The target is an ArsR family transcriptional regulator from Holophagaceae, with this sequence: MTSDPLRPLVDTLKALAHPVRLRILALLHAGELCVCEVAEVLGLAPSTVSEHLTGLRRAGLVREWKVGRWVHVALSDEASARPLLEALWPLMAGAEAELSRDRAQAQALRCDPCTPSDCPPSRTFKEPA

Our starting design is an 81-residue minibinder: PSFEAYIVEYDPYMKEYLRELFDAVMEAGSEEFKKEFERIIELYRKYAAAADDKELSYSKETEINFEGRKLMRKVKRALAQ

The two are predicted to dock like this:
């Protein structure tokens, strides 16, 4: 009887309260990526990115899976996550210049002929506006 | 020196990846790239020697893949000049 019906939302909002995590969500809004690509775009160690992704996954906002040796990550497809994510996107509009640069960097990695030949196939990254 | 001198037989997917990286590094001929490759191989050997029958952990594989991707892009960029 100690359950607070607002507690899950509070925990989710706490998980979102980091600029790196917001950048990750904005990247994944454009399409799924592997953890290595997220780390390269953000300029962070893979272990640091993995810690952020664990927090987002525990909050139900992302999902992770392995394809070969590559760990992939995408926005959660759970119905409970959708309303919050939809509300989140317009709230980040003031940072669109930085977020657009992040998306362009991710696209460049996927289109780079220097990408390792065994990079898993993935969804086409959306064009920035 | 051949690729086989650098690697052990633990994981065919990782071995294939590291062979592609090795071939690119040797084509570039840079001593700096060779040193970077050797560091990646030592890291892989360390993790592979500690692994049980279940394979490398996601975190350890991701570290190898991350460093390998960075080196491969540097090498391919140098070769494209």

Nothing here is measured in the lab: every structure and every effect on binding is a computed prediction.

The first trial makes two swaps in the binder's third helix, R73Y and K76Y. What they do, basically, is reduce predicted binding. Two flexible, positively charged side chains give way to bulky aromatic ones, but neither the starting design nor the variant can be placed reliably on the target, so we have no contacts to explain the loss. The starting design stays as the reference, meaning the best design so far, on which each new trial is built.

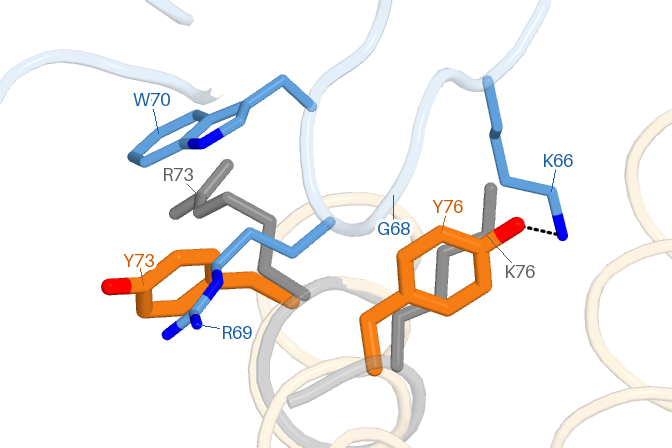
R73Y and K76Y near target K66, G68, R69 and W70, with the old binder laid onto the new pose, old side chains in gray, new ones in orange and target residues in blue. In every panel, a dashed line is a polar contact in that particular model; the discussion ignores those that don't recur across predictions.

Next comes S59L, also in the third helix. Carrying this swap, the binder is expected to attach about as firmly as the reference. Leucine offers a larger, greasier surface than serine, but the binder's position is uncertain with either residue, and we can't say whether that surface meets anything. We keep the serine.

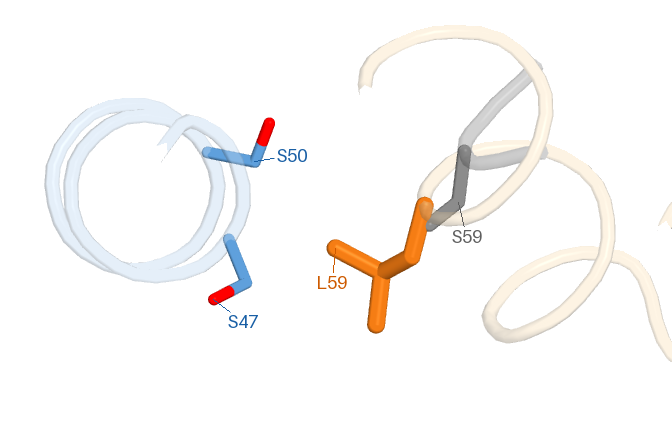
S59L on the binder, shown with target S47 and S50.

Farther along the same helix, we try R69Y. Our calculations indicate that it is roughly neutral toward complex formation. Trading a charged arginine for an aromatic ring is a substantial chemical change, yet with no dependable arrangement of the complex before or after, it tells us little about this position. The reference stands.

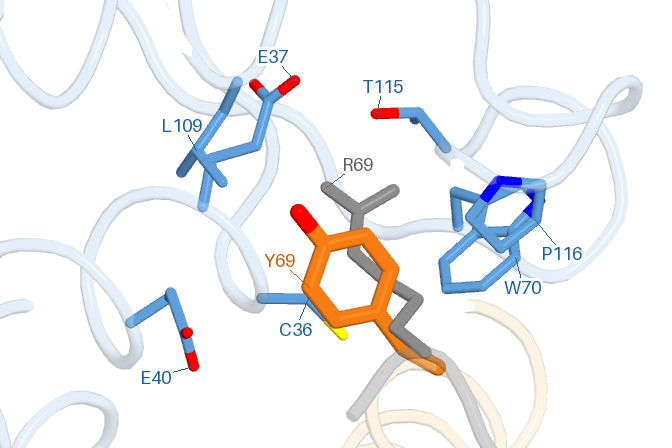
Binder swap R69Y among target residues including C36, E37, E40 and W70.

Now take E61D and F66V together, both in the third helix. Computed against the reference, the outcome is negative for binding. Both side chains shrink: one keeps its negative charge on a shorter arm, and the other loses its ring. Lost reach or lost surface could matter, but we lack trustworthy contacts and can't divide the blame. Neither swap is kept.

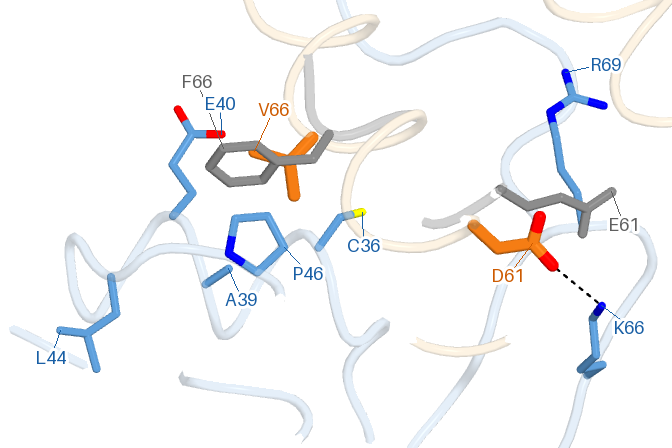
E61D and F66V, with target residues including A39, E40, P46, K66 and R69.

So here's the deal with the next variant, R73I: it is predicted to bind the target worse. The binding geometry is again unresolved, but this time binder position 73 changes alone. That suggests its long, charged arginine supplies something a branched hydrocarbon cannot, and the arginine stays.

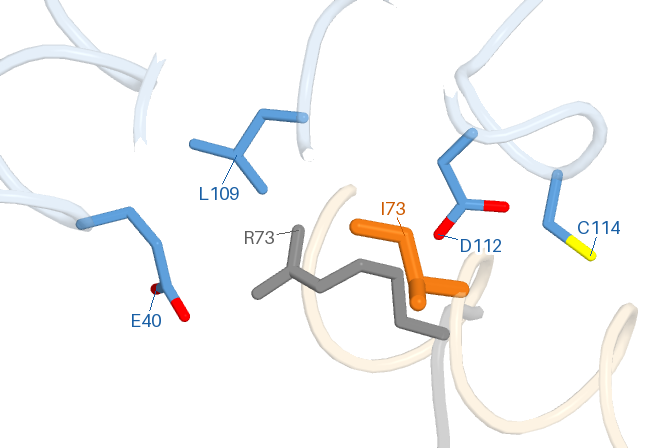
R73I on the binder, alongside target E40, L109, D112 and C114.

We then pair Y17R, in the binder's first helix, with K76L in the third. What this pair does is lower the modelled affinity. An aromatic ring becomes a positive charge at one site, and a positive charge becomes a hydrophobic group at the other. Neither design docks convincingly, so contacts offer no explanation, and we set the pair aside.

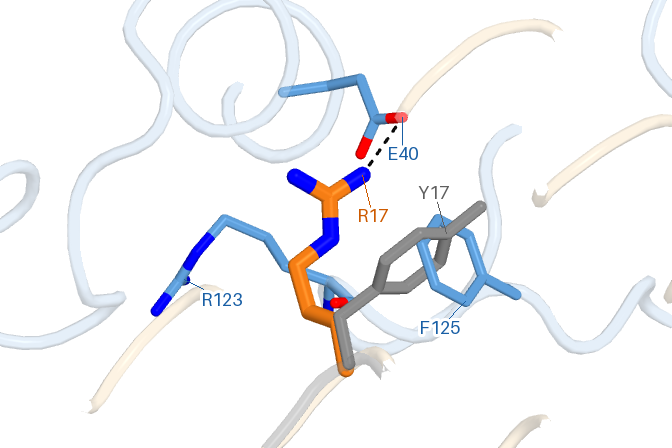
Y17R with target E40, R123 and F125, the old binder superimposed on the new pose.

What about K76L by itself? With that single swap, the binder is predicted to attach less firmly. There is still no reliable interface to inspect. We do learn that replacing this lysine with leucine is enough to cause a loss, although that leaves the part played by Y17R open. The starting design remains the reference.

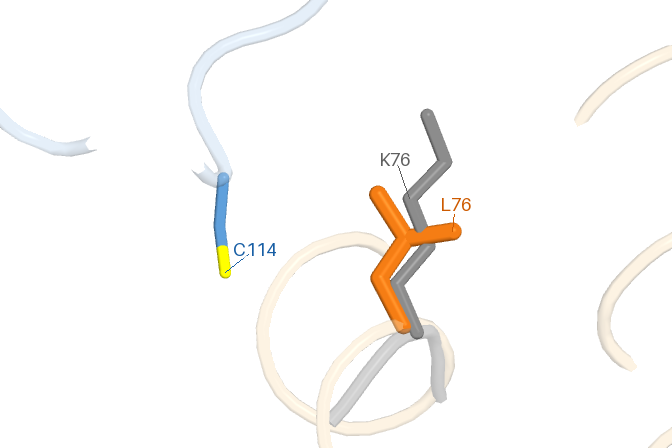
K76L with target C114, the old binder superimposed on the new pose.

Back in the first helix, we try Y13D. Our calculations indicate that it favors complex formation. The binder now takes up a well-defined position on the target, even though the new aspartate makes no consistent contact there. Perhaps its negative charge suits a target surface bearing lysine and arginine, or perhaps the tyrosine gets in the way, but direct contacts don't settle it. Y13D is carried forward, and this variant becomes the reference.

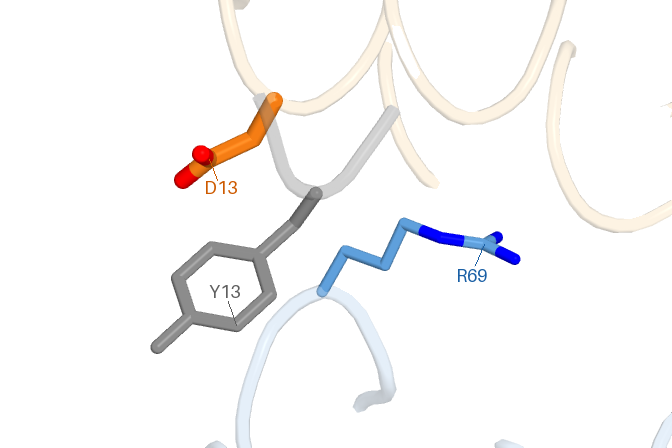
Y13D on the binder, shown with target R69.

On that background comes Y58D, in the third helix. Set against the reference, the computed result is positive for binding. The tyrosine rests against target K66 and V71, both in strands, whereas the aspartate only grazes K66. So the design improves while this position gives up packing. A plausible reading is that a small acidic side chain suits the neighborhood of that lysine better than a large ring does. The reference now carries both Y13D and Y58D.

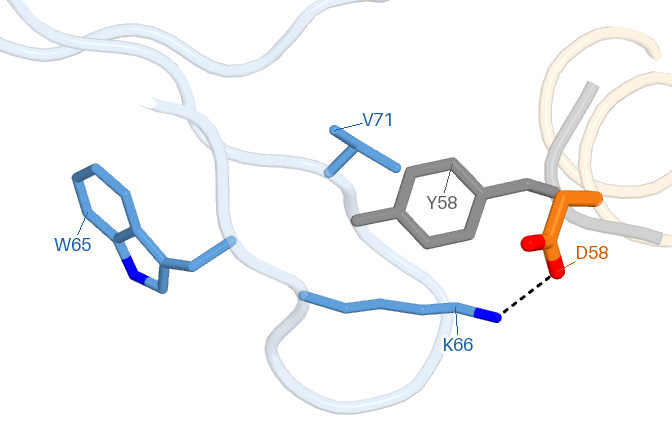
Y58D beside target W65, K66 and V71.

One helical turn along, we have E61Q. Here's the story with this variant: it is predicted to bind far worse. In the reference, binder E61 forms a salt bridge with target K66 and lies against target R69. Glutamine is nearly the same size but uncharged, and it is left with only a hydrogen bond to K66. Elsewhere, binder R73 loses its hydrogen bond to target T115. We might infer that, in this reference, a long polar side chain here needs its charge to pay its way. We keep the glutamate.

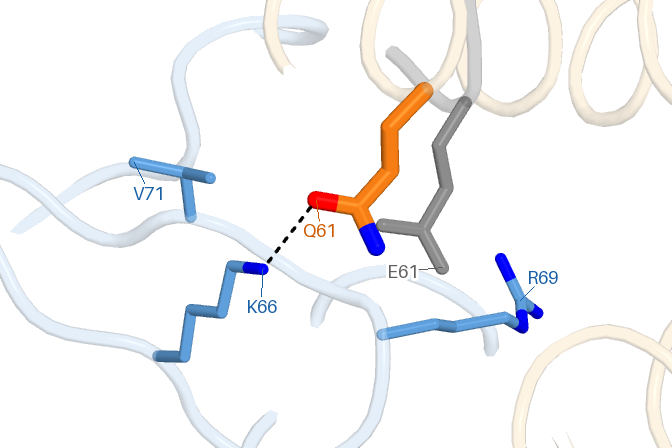
E61Q on the binder, with target K66, R69 and V71.

Near the end of the third helix, we combine K76M and R77N. The predicted consequence for complex formation is a large loss. Beforehand, binder K76 leans on target C114, and binder R77 makes a salt bridge with target D112. Afterward both positive charges are gone, and the binder has no clear position. Losing the attraction to D112 is a reasonable suspect, but neither swap is tested alone, and both are dropped.

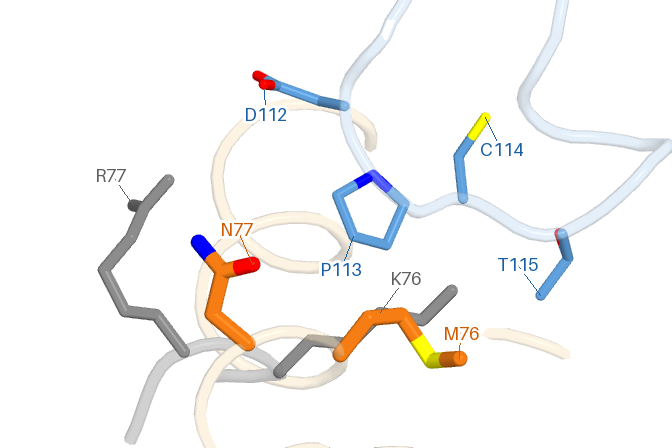
K76M and R77N alongside target D112, P113, C114 and T115.

Now consider R69K with M72I, on the same helix. What these swaps do is sharply reduce predicted binding. In the reference, binder R69 forms salt bridges with target E40 and D118, lies against W70 and donates a hydrogen bond to the backbone of P116. Binder M72 also touches that proline. With the swaps, the complex is no longer reliably defined. Lysine keeps the charge but lacks arginine's broad, flat head, which can engage several partners at once, while isoleucine is shorter and stiffer than methionine. Either change could be responsible, and the reference stays.

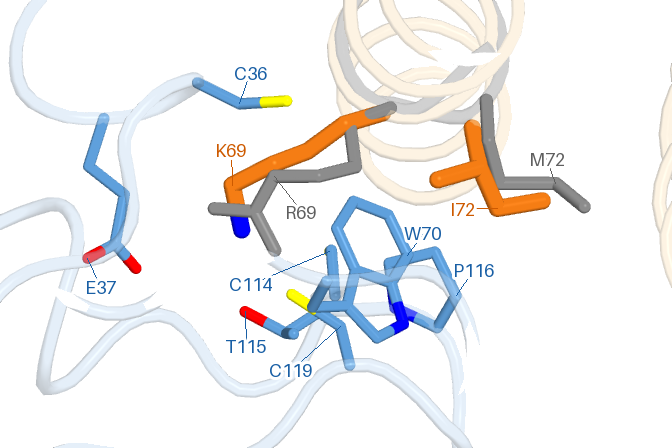
Binder swaps R69K and M72I, with target residues including C36, E37, W70 and P116.

Another pairing puts E61Q together with R69K. Carrying both, the binder is expected to attach much less firmly. These swaps alter the side chains that pair with target K66 on one side and target E40 and D118 on the other, and no dependable docking remains. Since E61Q is already very costly alone, we can't tell how much the lysine adds. The reference is unchanged.

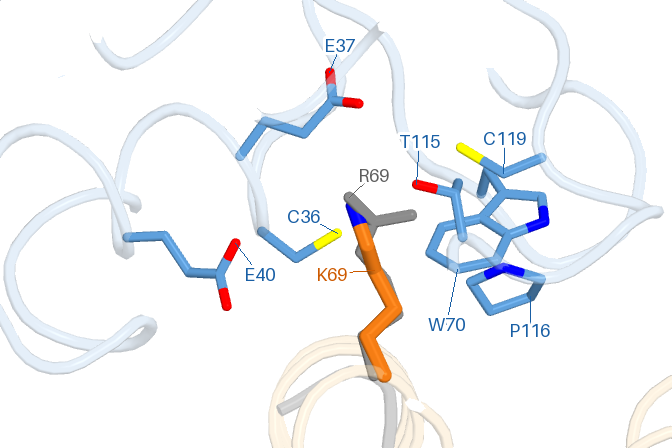
Binder swap R69K, shown with target residues including E37, E40, W70 and P116.

Between those positions lies the site of our next swap, F66Y. Our calculations indicate that it makes essentially no difference to complex formation. The phenylalanine nestles against target C36, A39, E40 and P46, and tyrosine keeps those contacts apart from C36. It seems the shared ring does the useful work, with no net benefit from the hydroxyl. We stay with phenylalanine.

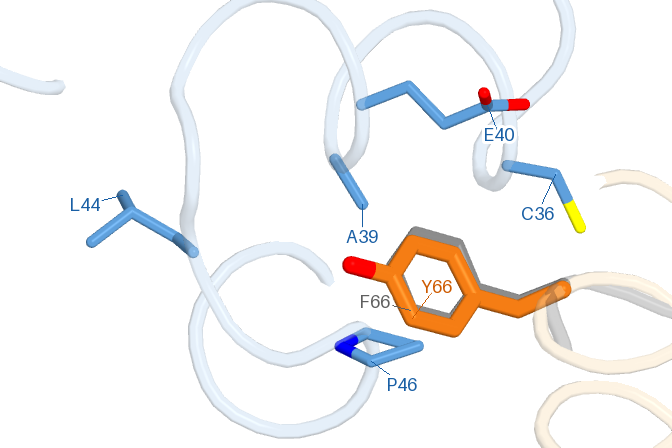
F66Y among target C36, A39, E40, L44 and P46.

We return to the first helix for Y17Q. Computed against the reference, this one is strongly negative for binding. Binder Y17 lies against target R69, and with glutamine in its place the binder can't be positioned with confidence. An aromatic ring gives arginine a broad face to rest on, which a flexible amide probably fails to replace. The tyrosine is retained.

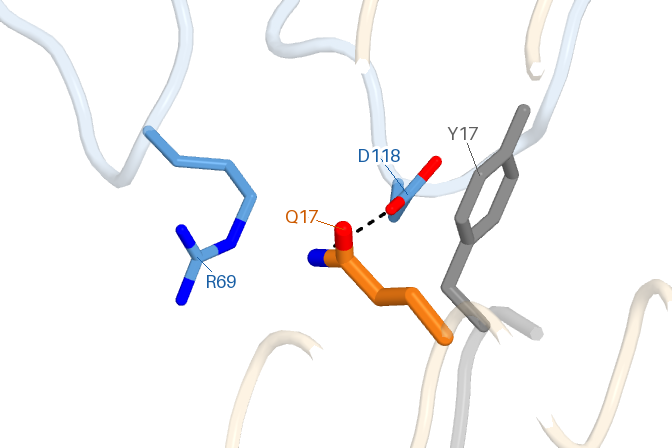
Y17Q on the binder, with target R69 and D118.

Now we combine S59L and E61A in the third helix. Here's the deal with this variant: it is predicted to bind far better. Binder S59 has no persistent partner, whereas leucine settles against target P46 and S47, a natural use for a hydrophobic side chain next to a proline ring. Alanine at binder position 61 gives up the salt bridge and merely brushes target K66 and R69.

The contacts also shift elsewhere. Binder Y17 gains packing with target S117 and a hydrogen bond to D118, and binder E20 gains a hydrogen bond to S117. Meanwhile, packing is lost between binder N65 and target R69, binder F66 and target C36, and binder M72 and target P116. Perhaps the new leucine and the smaller alanine let the binder seat itself differently. S59L alone is neutral in the starting design, but that is a different background, and E61A is never tried alone, so the credit belongs to the pair. Evidently the salt bridge at position 61 is dispensable in this combination. Both swaps are kept.

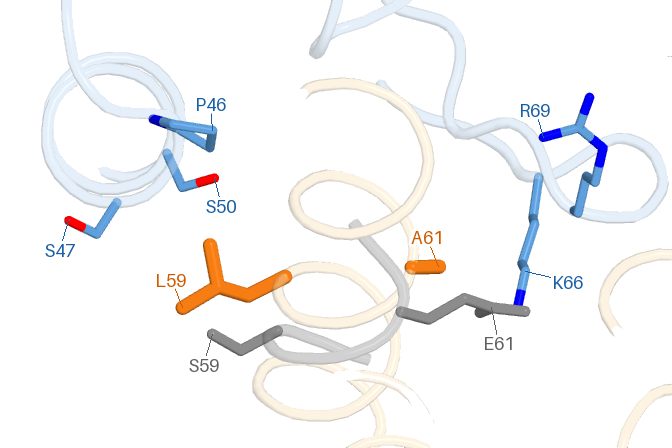
S59L and E61A, with target P46, S47, S50, K66 and R69.

That makes the variant with Y13D, Y58D, S59L and E61A the best of the series, far ahead of the start in predicted binding and with a confidently modelled interface. Here is its sequence: PSFEAYIVEYDPDMKEYLRELFDAVMEAGSEEFKKEFERIIELYRKYAAAADDKELSDLKATEINFEGRKLMRKVKRALAQ

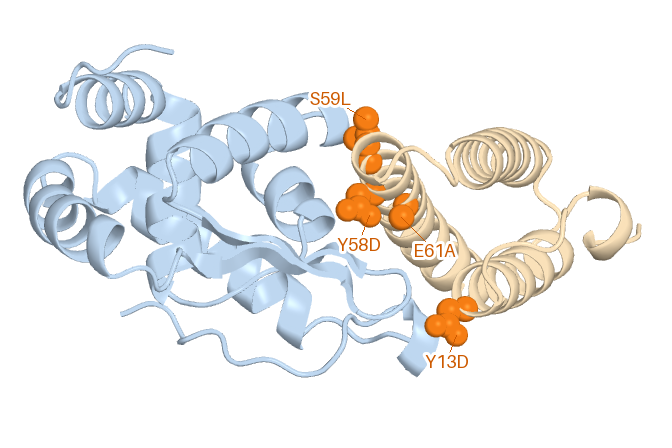
The whole final complex, with the target in pale blue, the binder in pale orange and the side chains that differ from the start as orange spheres.

So what does this target want from a binder? The predictions favor an interface carried mainly by the binder's third helix, with close packing along its middle. Binder L59 meets target P46 and S47, binder T62 meets target V35 and C36, and binder N65 rests on target C36 and W70 while hydrogen bonding to target R69. At binder position 66, either phenylalanine or tyrosine covers target A39, E40 and P46.

Around that packing, the predictions favor complementary charges. Binder E55 pairs with target R57, and binder R69 and R73 both pair with target E40, with binder R69 also reaching target W70 and D118. The other helices lend support: the aromatic Y17 engages target R69, S117 and D118, E20 hydrogen bonds to target T115 and S117, and Y47 hydrogen bonds to target K66. Aspartate is preferred over tyrosine at binder positions 13 and 58, and alanine does well at 61 when accompanied by leucine at 59.

The swaps to avoid, each predicted to weaken binding by itself where tried, are Y17Q, E61Q, R73I and K76L. The evidence against Y17R, E61D, F66V, R69K, M72I, R73Y, K76M and R77N comes only from pairs. On balance, the predictions favor keeping the binder's rings at 17 and 66 and its long, positively charged side chains at 69, 73, 76 and 77.